# Binder substitutions around a loop tryptophan of a DUF3093 protein

A tryptophan in a loop, its broad indole ring able both to pack and to donate a hydrogen bond, was the most distinctive residue of this site. The target was a DUF3093 domain-containing protein from an Actinomycetes bacterium, and the binder was a 93-residue minibinder. All structures and binding outcomes here were computed, and none came from an assay.

Target sequence: MVIEIDENEVRINAAHIEHKYLGEVKVLDIQEMRYARGRDADPSAFLAIRFWSPRGVLVRVKDSRDSTPYWLISSKRGDELAKAIG

Starting binder: GIELLLKVPKDFYKQAFKDVKKYMYMLKDDNLSDEELLKIADKVDKLVDKFVKEGYSEETVEELMDLMYFYYVLKFPNLYIYYDDDYVYFYQN

Predicted structure:
Amino acid sequence: MVIEIDENEVRINAAHIEHKYLGEVKVLDIQEMRYARGRDADPSAFLAIRFWSPRGVLVRVKDSRDSTPYWLISSKRGDELAKAIG
Amino acid sequence: GIELLLKVPKDFYKQAFKDVKKYMYMLKDDNLSDEELLKIADKVDKLVDKFVKEGYSEETVEELMDLMYFYYVLKFPNLYIYYDDDYVYFYQN
């Protein structure tokens, strides 16, 4: 899984979204990530995860035309990722 | 439309599913501790390393394991599996 972030957008593999469409970013602890990738997983969300990875971030989507409520992203460095998304 | 996400040899799929199945379903248990979750992560990481040593790309192995989780555990309604004699295919609608 390749994650790239520049001043215009966040790209994960073939998917991309401009920063202006991203809202609140939450760094998840181990239990929060477990719930987010399991019982609390929204089938409409964009899941950029490894199902066994214990840590990640949740990024809200703030585009009323986009049915995607959030992106869930596996990351060992969630605070660095959250800062880069902004 | 319908998009092909992954195509893998059937024997690889069967072995990967057999090896990872219990870990996929353990994550449904709400009572797992942080230590137990870290142990599951380590076990699956070692399974990935095993398949990489057998000659599969790390990205293909990890993607297959995630797609199996999305299909069997999360039961995403837009994710489909197709089989022929030699391959397993994951599609998204």

The tryptophan, target W52, followed R50 and F51, and a nearby target helix carried I30, Q31, R34 and R37. Each candidate was built from the current lead, initially the starting binder, and compared with it.

## A41R/E62M/L74N

The binder was changed by A41R/E62M/L74N, and the predicted result was severely impaired binding. No reliable complex emerged. Binder A41, in helix 2, had packed against target W52 and P54, while E62, in helix 3, had touched W52 and formed a salt bridge with target R50. L74 had no steady contact. Arginine may have crowded the alanine's space, but the substitutions could not be separated.

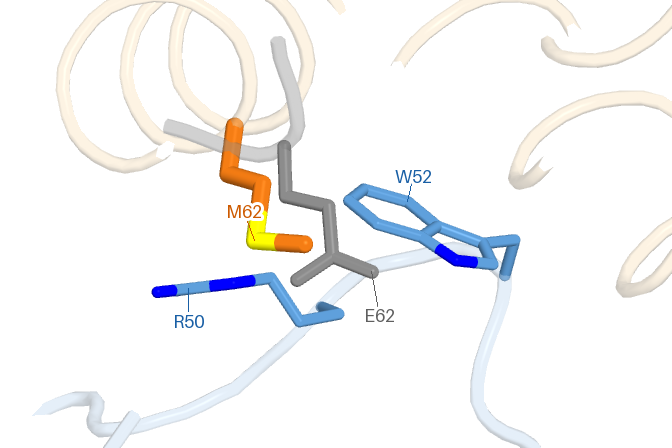
E62M beside target R50 and W52, with the old side chain gray, the new one orange and target residues blue. Each close-up shows one of several predicted models, with close polar atoms joined by dashes; the text counts only contacts that most of the models share.

## A41Y/D66F/F70M

The A41Y/D66F/F70M variant was predicted to bind less tightly than the current lead. Y41 reached further, to target I30 and R37. In helix 3, however, F66 merely packed on target I49, where aspartate had paired with R50 and hydrogen-bonded to the F51 backbone. Position 70 made no steady contact either way. Binder D45 and E59 also lost their bonds, so polar losses probably outweighed the added packing.

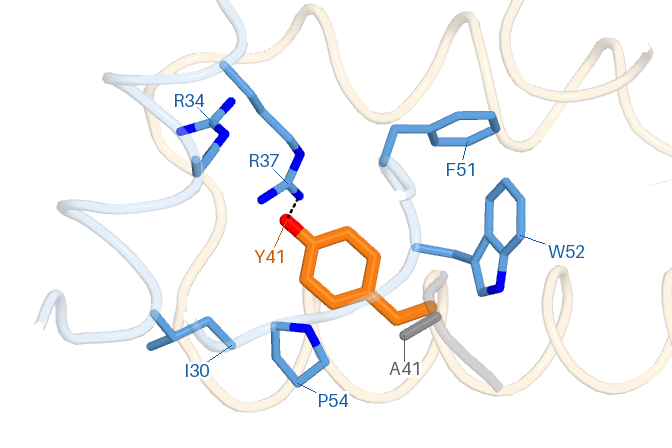
A41Y with target I30, R34, R37, F51, W52 and P54.

## L27M/L37Y

L27M/L37Y weakened predicted affinity. In helix 1, M27 kept leucine's contact with target F51 and added W52. In helix 2, Y37 still packed on target R34, reached P54, and hydrogen-bonded to R37 and the F51 backbone. These gains did not explain the decline.

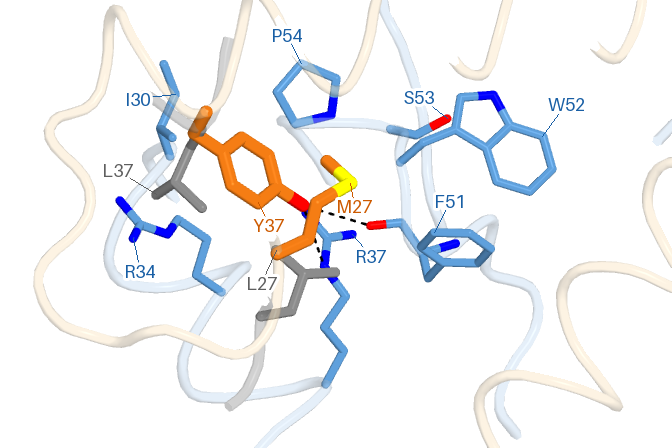
L37Y and L27M near target I30, R34, R37, F51, W52 and P54.

## D34F/L38I

Modelled binding by D34F/L38I trailed that of the current lead. Both helix 2 residues had packed on target I30. F34 still did, but could not replace aspartate's hydrogen bond to target Q31, and I38 left I30 and only grazed target R55. Either loss could have loosened the hold on the target helix.

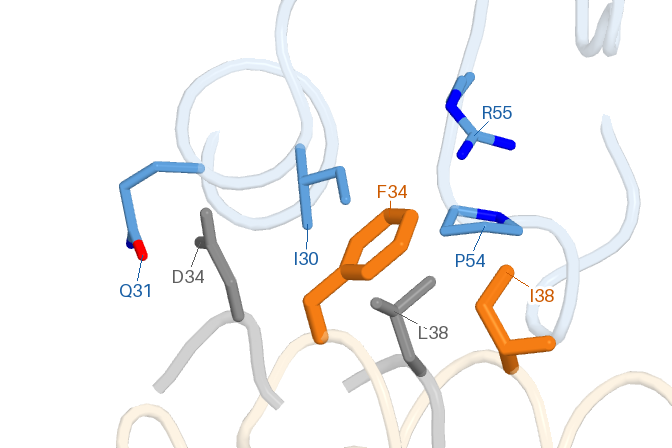
D34F and L38I with target I30, Q31, P54 and R55.

## V20W/Y69V

With V20W/Y69V, computed binding was impaired. V20, in helix 1, had brushed target F51, whereas tryptophan there packed on W52. In helix 3, V69 still met F51 but offered less surface than tyrosine. Binder M24 lost F51 and D45 lost its bond to W52, suggesting a disturbed fit around both target rings.

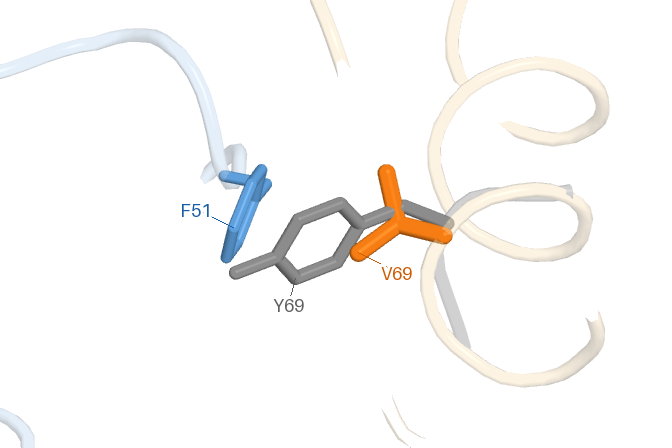
Y69V beside target F51, with the old binder laid onto the new pose.

## M24I/V44I/F76W

The complex with M24I/V44I/F76W was expected to be less tight than the current lead's. In helix 1, the shorter, branched I24 lost methionine's contact with target F51, a plausible cost. I44, in helix 2, packed on target W52 as valine had, and loop position 76 still had no steady partner. Binder E59 lost its hydrogen bond to the target M1 backbone.

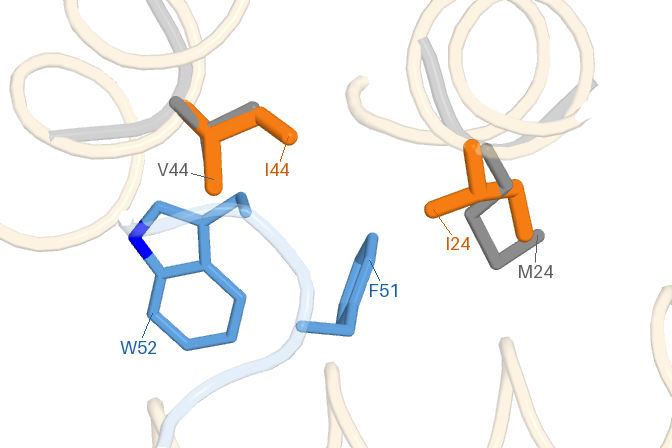
V44I and M24I with target F51 and W52, the old binder laid onto the new pose.

## L37A/D45V/M65Q

L37A/D45V/M65Q lowered predicted affinity. Alanine scarcely reached target I30 and R34, where leucine had packed on R34. V45, in helix 2, touched target W52 but could not hydrogen-bond to it as aspartate had. In helix 3, Q65 contacted target F51 in place of methionine's W52, and binder E62 also slipped off W52. The tryptophan thus seemed less well held.

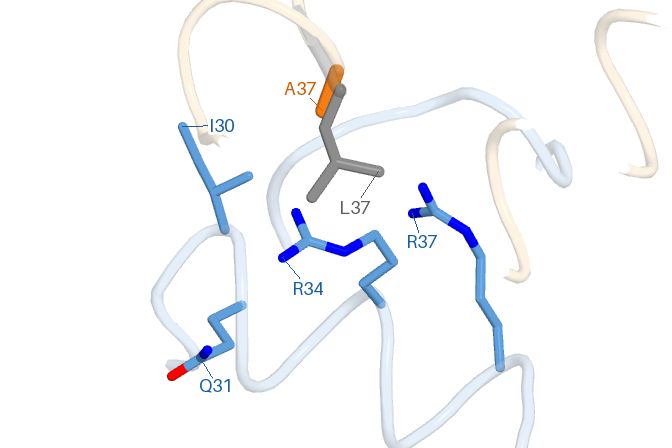
L37A with target I30, Q31, R34 and R37.

## L27Q/V44Q/E59R

Predicted binding by L27Q/V44Q/E59R fell far behind the current lead's, and the variant could not be placed with confidence. Polar glutamines replaced the nonpolar partners of target F51 and W52. In helix 3, arginine replaced a glutamate that had paired with target R50, potentially turning attraction into repulsion.

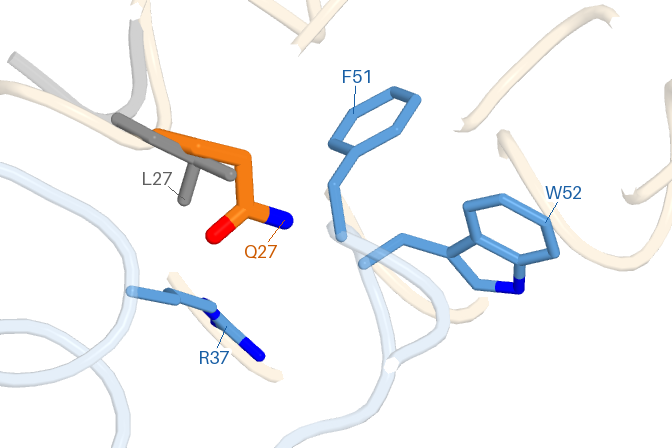
L27Q near target R37, F51 and W52, with the variant laid onto the earlier design's pose.

## A41I/F70G

The binder received A41I/F70G, and its computed binding suffered greatly, with no dependable pose. Isoleucine may have been too bulky for binder A41's place against target W52 and P54. F70 had no steady target contact, but flexible glycine could have destabilized helix 3.

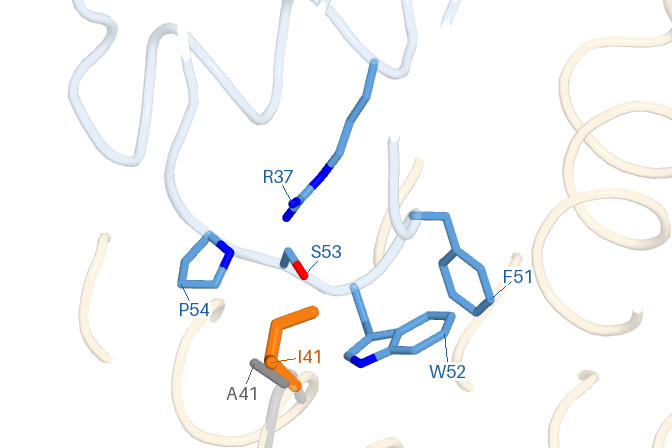
A41I near target R37, F51, W52 and P54, with the variant laid onto the earlier design's pose.

## L37I/D45Q

The L37I/D45Q variant was predicted to bind more tightly, and it became the current lead. I37 packed on target I30 as well as R34. Q45 preserved the hydrogen bond to target W52 with a longer, neutral side chain, which may have suited the edge of that ring. Binder V44 gained target F51, although E59 lost its salt bridge to R50. Neither substitution was tested alone.

In this lead's model, binder F70 packed on target L47 and I49, and binder L74 on target G38 and A41.

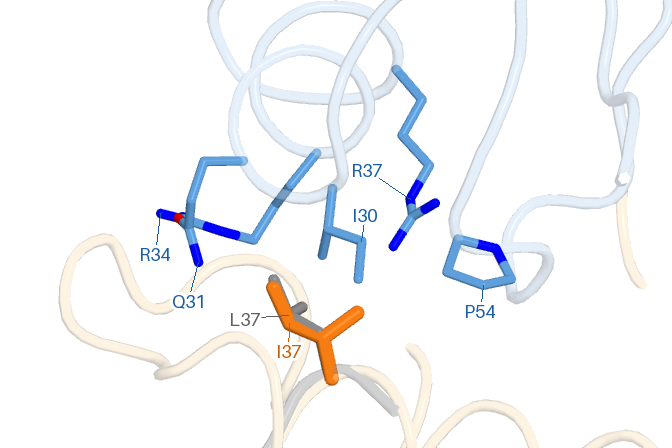
L37I with target I30, Q31, R34, R37 and P54.

## D30E/D66W/Y69M

D30E/D66W/Y69M sharply weakened predicted affinity and left the binding mode uncertain. Loop residue D30 had held target R34 by a salt bridge and a backbone hydrogen bond. D66 had bonded to the target F51 backbone, and Y69 had packed on F51 and bonded to the R37 backbone. Glutamate kept the charge, but the other replacements probably could not reproduce those bonds.

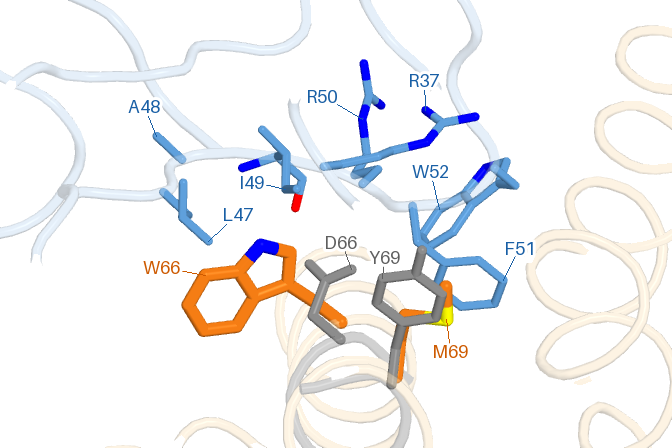
D66W and Y69M with target R37, I49, R50, F51 and W52.

## E62R/Y69I

Modelled binding by E62R/Y69I lagged far behind the current lead's, and no convincing complex formed. R62 put a positive charge where glutamate had paired with target R50. Isoleucine lacked both the ring that had met target F51 and the hydroxyl available to the R37 backbone. Either could have been responsible.

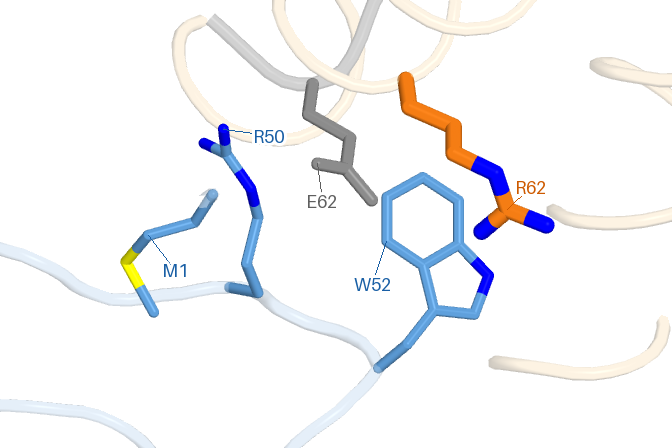
E62R with target M1, R50 and W52.

## V20I/L32Y/L74A

Changing the binder by V20I/L32Y/L74A brought a large predicted impairment. I20 packed on target F51, as valine did in this lead. Loop residue L32 had made a backbone hydrogen bond to target Q31, but tyrosine only skimmed R34, and binder D30 and D34 lost hydrogen bonds to R34 and Q31. In helix 3, A74 no longer reached target G38 and A41. Two separate patches appeared to have loosened.

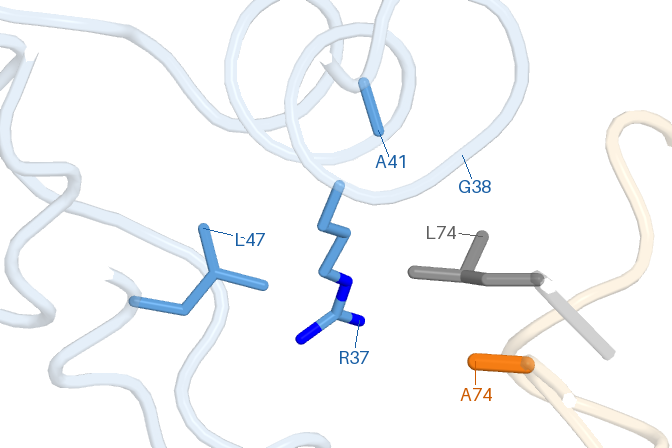
L74A with target R37, G38, A41 and L47.

## I37L/E62A

The complex with I37L/E62A was computed to be tighter, making this candidate the current lead. The restored leucine packed on target I30 and R34 just as isoleucine had. A62 gave up the salt bridge but still packed on target R50 and W52. Binder E59 regained its pairing with R50 and L27 reached W52, so the smaller side chain may have let the loop settle better, though the reversion could also have contributed.

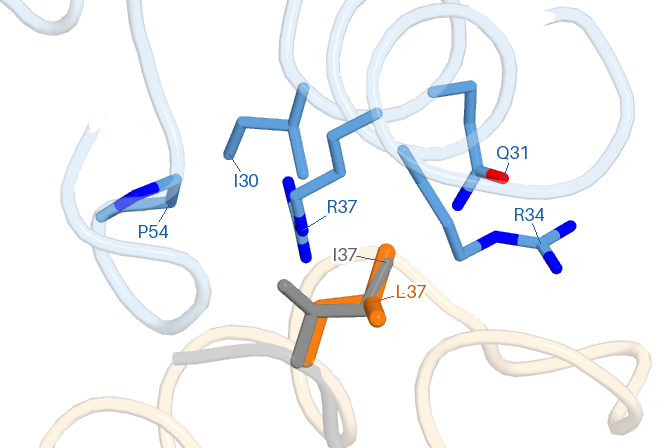
I37L with target I30, Q31, R34, R37 and P54.

## F70E/P77E

F70E/P77E greatly reduced predicted affinity. F70 had packed on target L47 and I49, and loop residue P77 had lightly touched target P43. Neither glutamate found a steady partner, and binder Y69 lost its bond to the target R37 backbone. Charged side chains probably suited this nonpolar patch poorly.

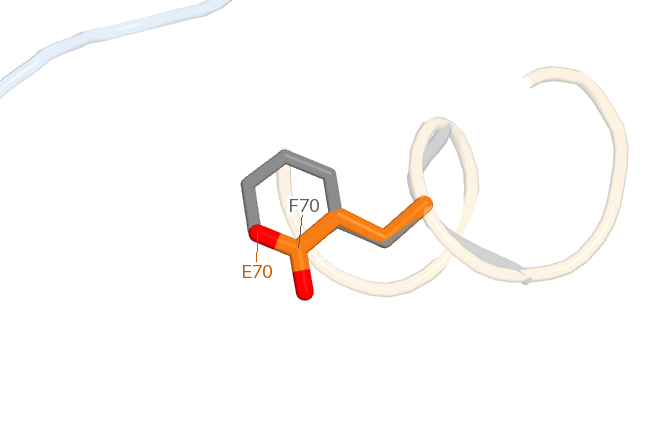
F70E, with the old binder laid onto the new pose and no target residue near enough to draw.

## A41G/D66N/F76Y

Predicted binding by A41G/D66N/F76Y resembled that of the current lead, which was retained. G41, like alanine in this lead, hardly touched target W52. N66 lost the salt bridge to target R50 but hydrogen-bonded to the backbones of both I49 and F51, while binder E58 paired with R50. Y76 kept phenylalanine's contact with target P43 but lost L47. Binder V20 and L27 lost target F51 and W52, respectively, so gains and losses may have cancelled.

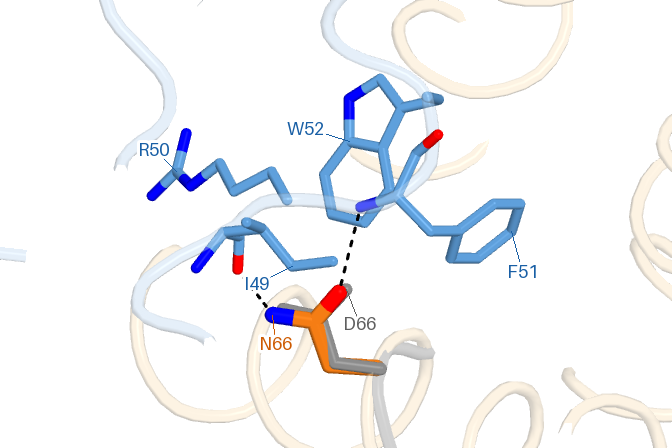
D66N with target I49, R50, F51 and W52.

## E59D/D66N/F76L

The binder was changed by E59D/D66N/F76L, which enhanced predicted binding and gave a new current lead. D59 kept the salt bridge to target R50 but dropped the bond to M1, and binder E58 joined in on R50. N66 again bonded to the target I49 and F51 backbones, as an amide that both donates and accepts can, and this time also packed on R50. L76 held target P43 but not L47, and the binder L27 backbone gained a bond to target R37. Since the previous candidate also carried D66N, that substitution did not by itself account for the difference.

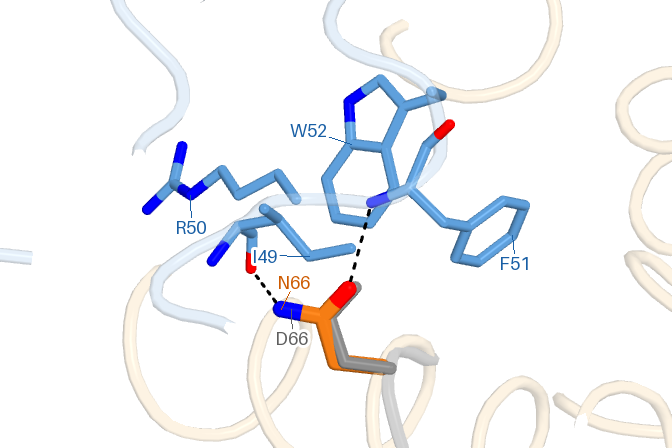
D66N beside target I49, R50, F51 and W52.

## A41G/F70L

The A41G/F70L variant was expected to bind less tightly than the current lead. G41 grazed target W52 as alanine had, while L70 made only faint contact with target L47 and I49, where phenylalanine had packed. Despite gains elsewhere, binder L27 lost target R37 and W52, and K28 lost G38. The missing ring was a plausible cause, though glycine may also have loosened helix 2.

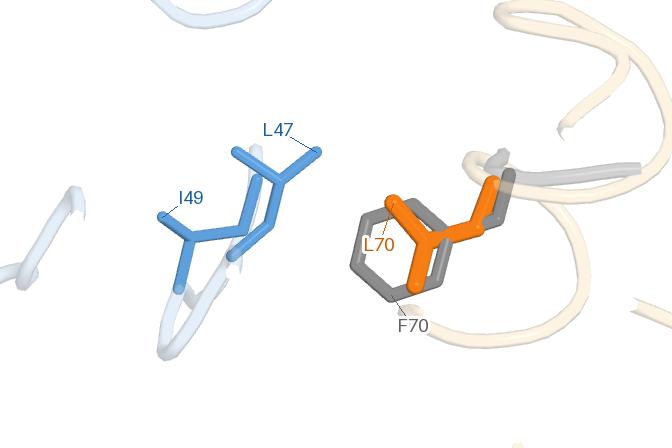
F70L with target L47 and I49.

## The resulting design

The best design overall carried D45Q/E59D/E62A/D66N/F76L. It was predicted to bind far better than the starting binder, through a confidently modelled interface.

Final binder: GIELLLKVPKDFYKQAFKDVKKYMYMLKDDNLSDEELLKIADKVQKLVDKFVKEGYSEDTVAELMNLMYFYYVLKLPNLYIYYDDDYVYFYQN

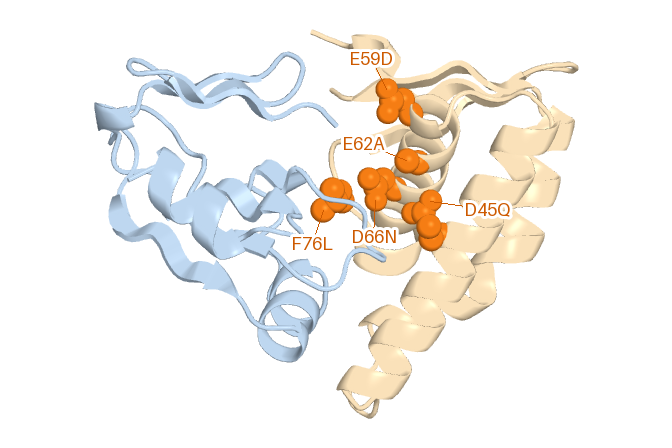
The final complex, with the target pale blue, the binder pale orange and side chains that differ from the start as orange spheres.

## What the target wanted

The predictions favored nonpolar cover for target F51 and W52, supplied by binder M24, L27, V44, V48, A62, M65 and Y69. Polar partners completed the grip: Q45 for W52, N66 for the I49 and F51 backbones, and acids at 58 and 59 for R50.

Along the target helix, they favored leucine or isoleucine at binder 37, leucine at 38, and the hydrogen bonds of D30, L32 and D34 to target R34 and Q31. Binder F70 covered target L47 and I49, L74 met target G38 and A41, and L76 and P77 met target P43.

Because substitutions always came in groups, the cautions remained inferences. The predictions disfavored side chains larger than alanine at binder 41, arginine facing target R50, aromatics at 66, glutamine at 27 and 44, and replacement of Y69, F70 or L74. Additional contacts alone did not ensure better predicted binding.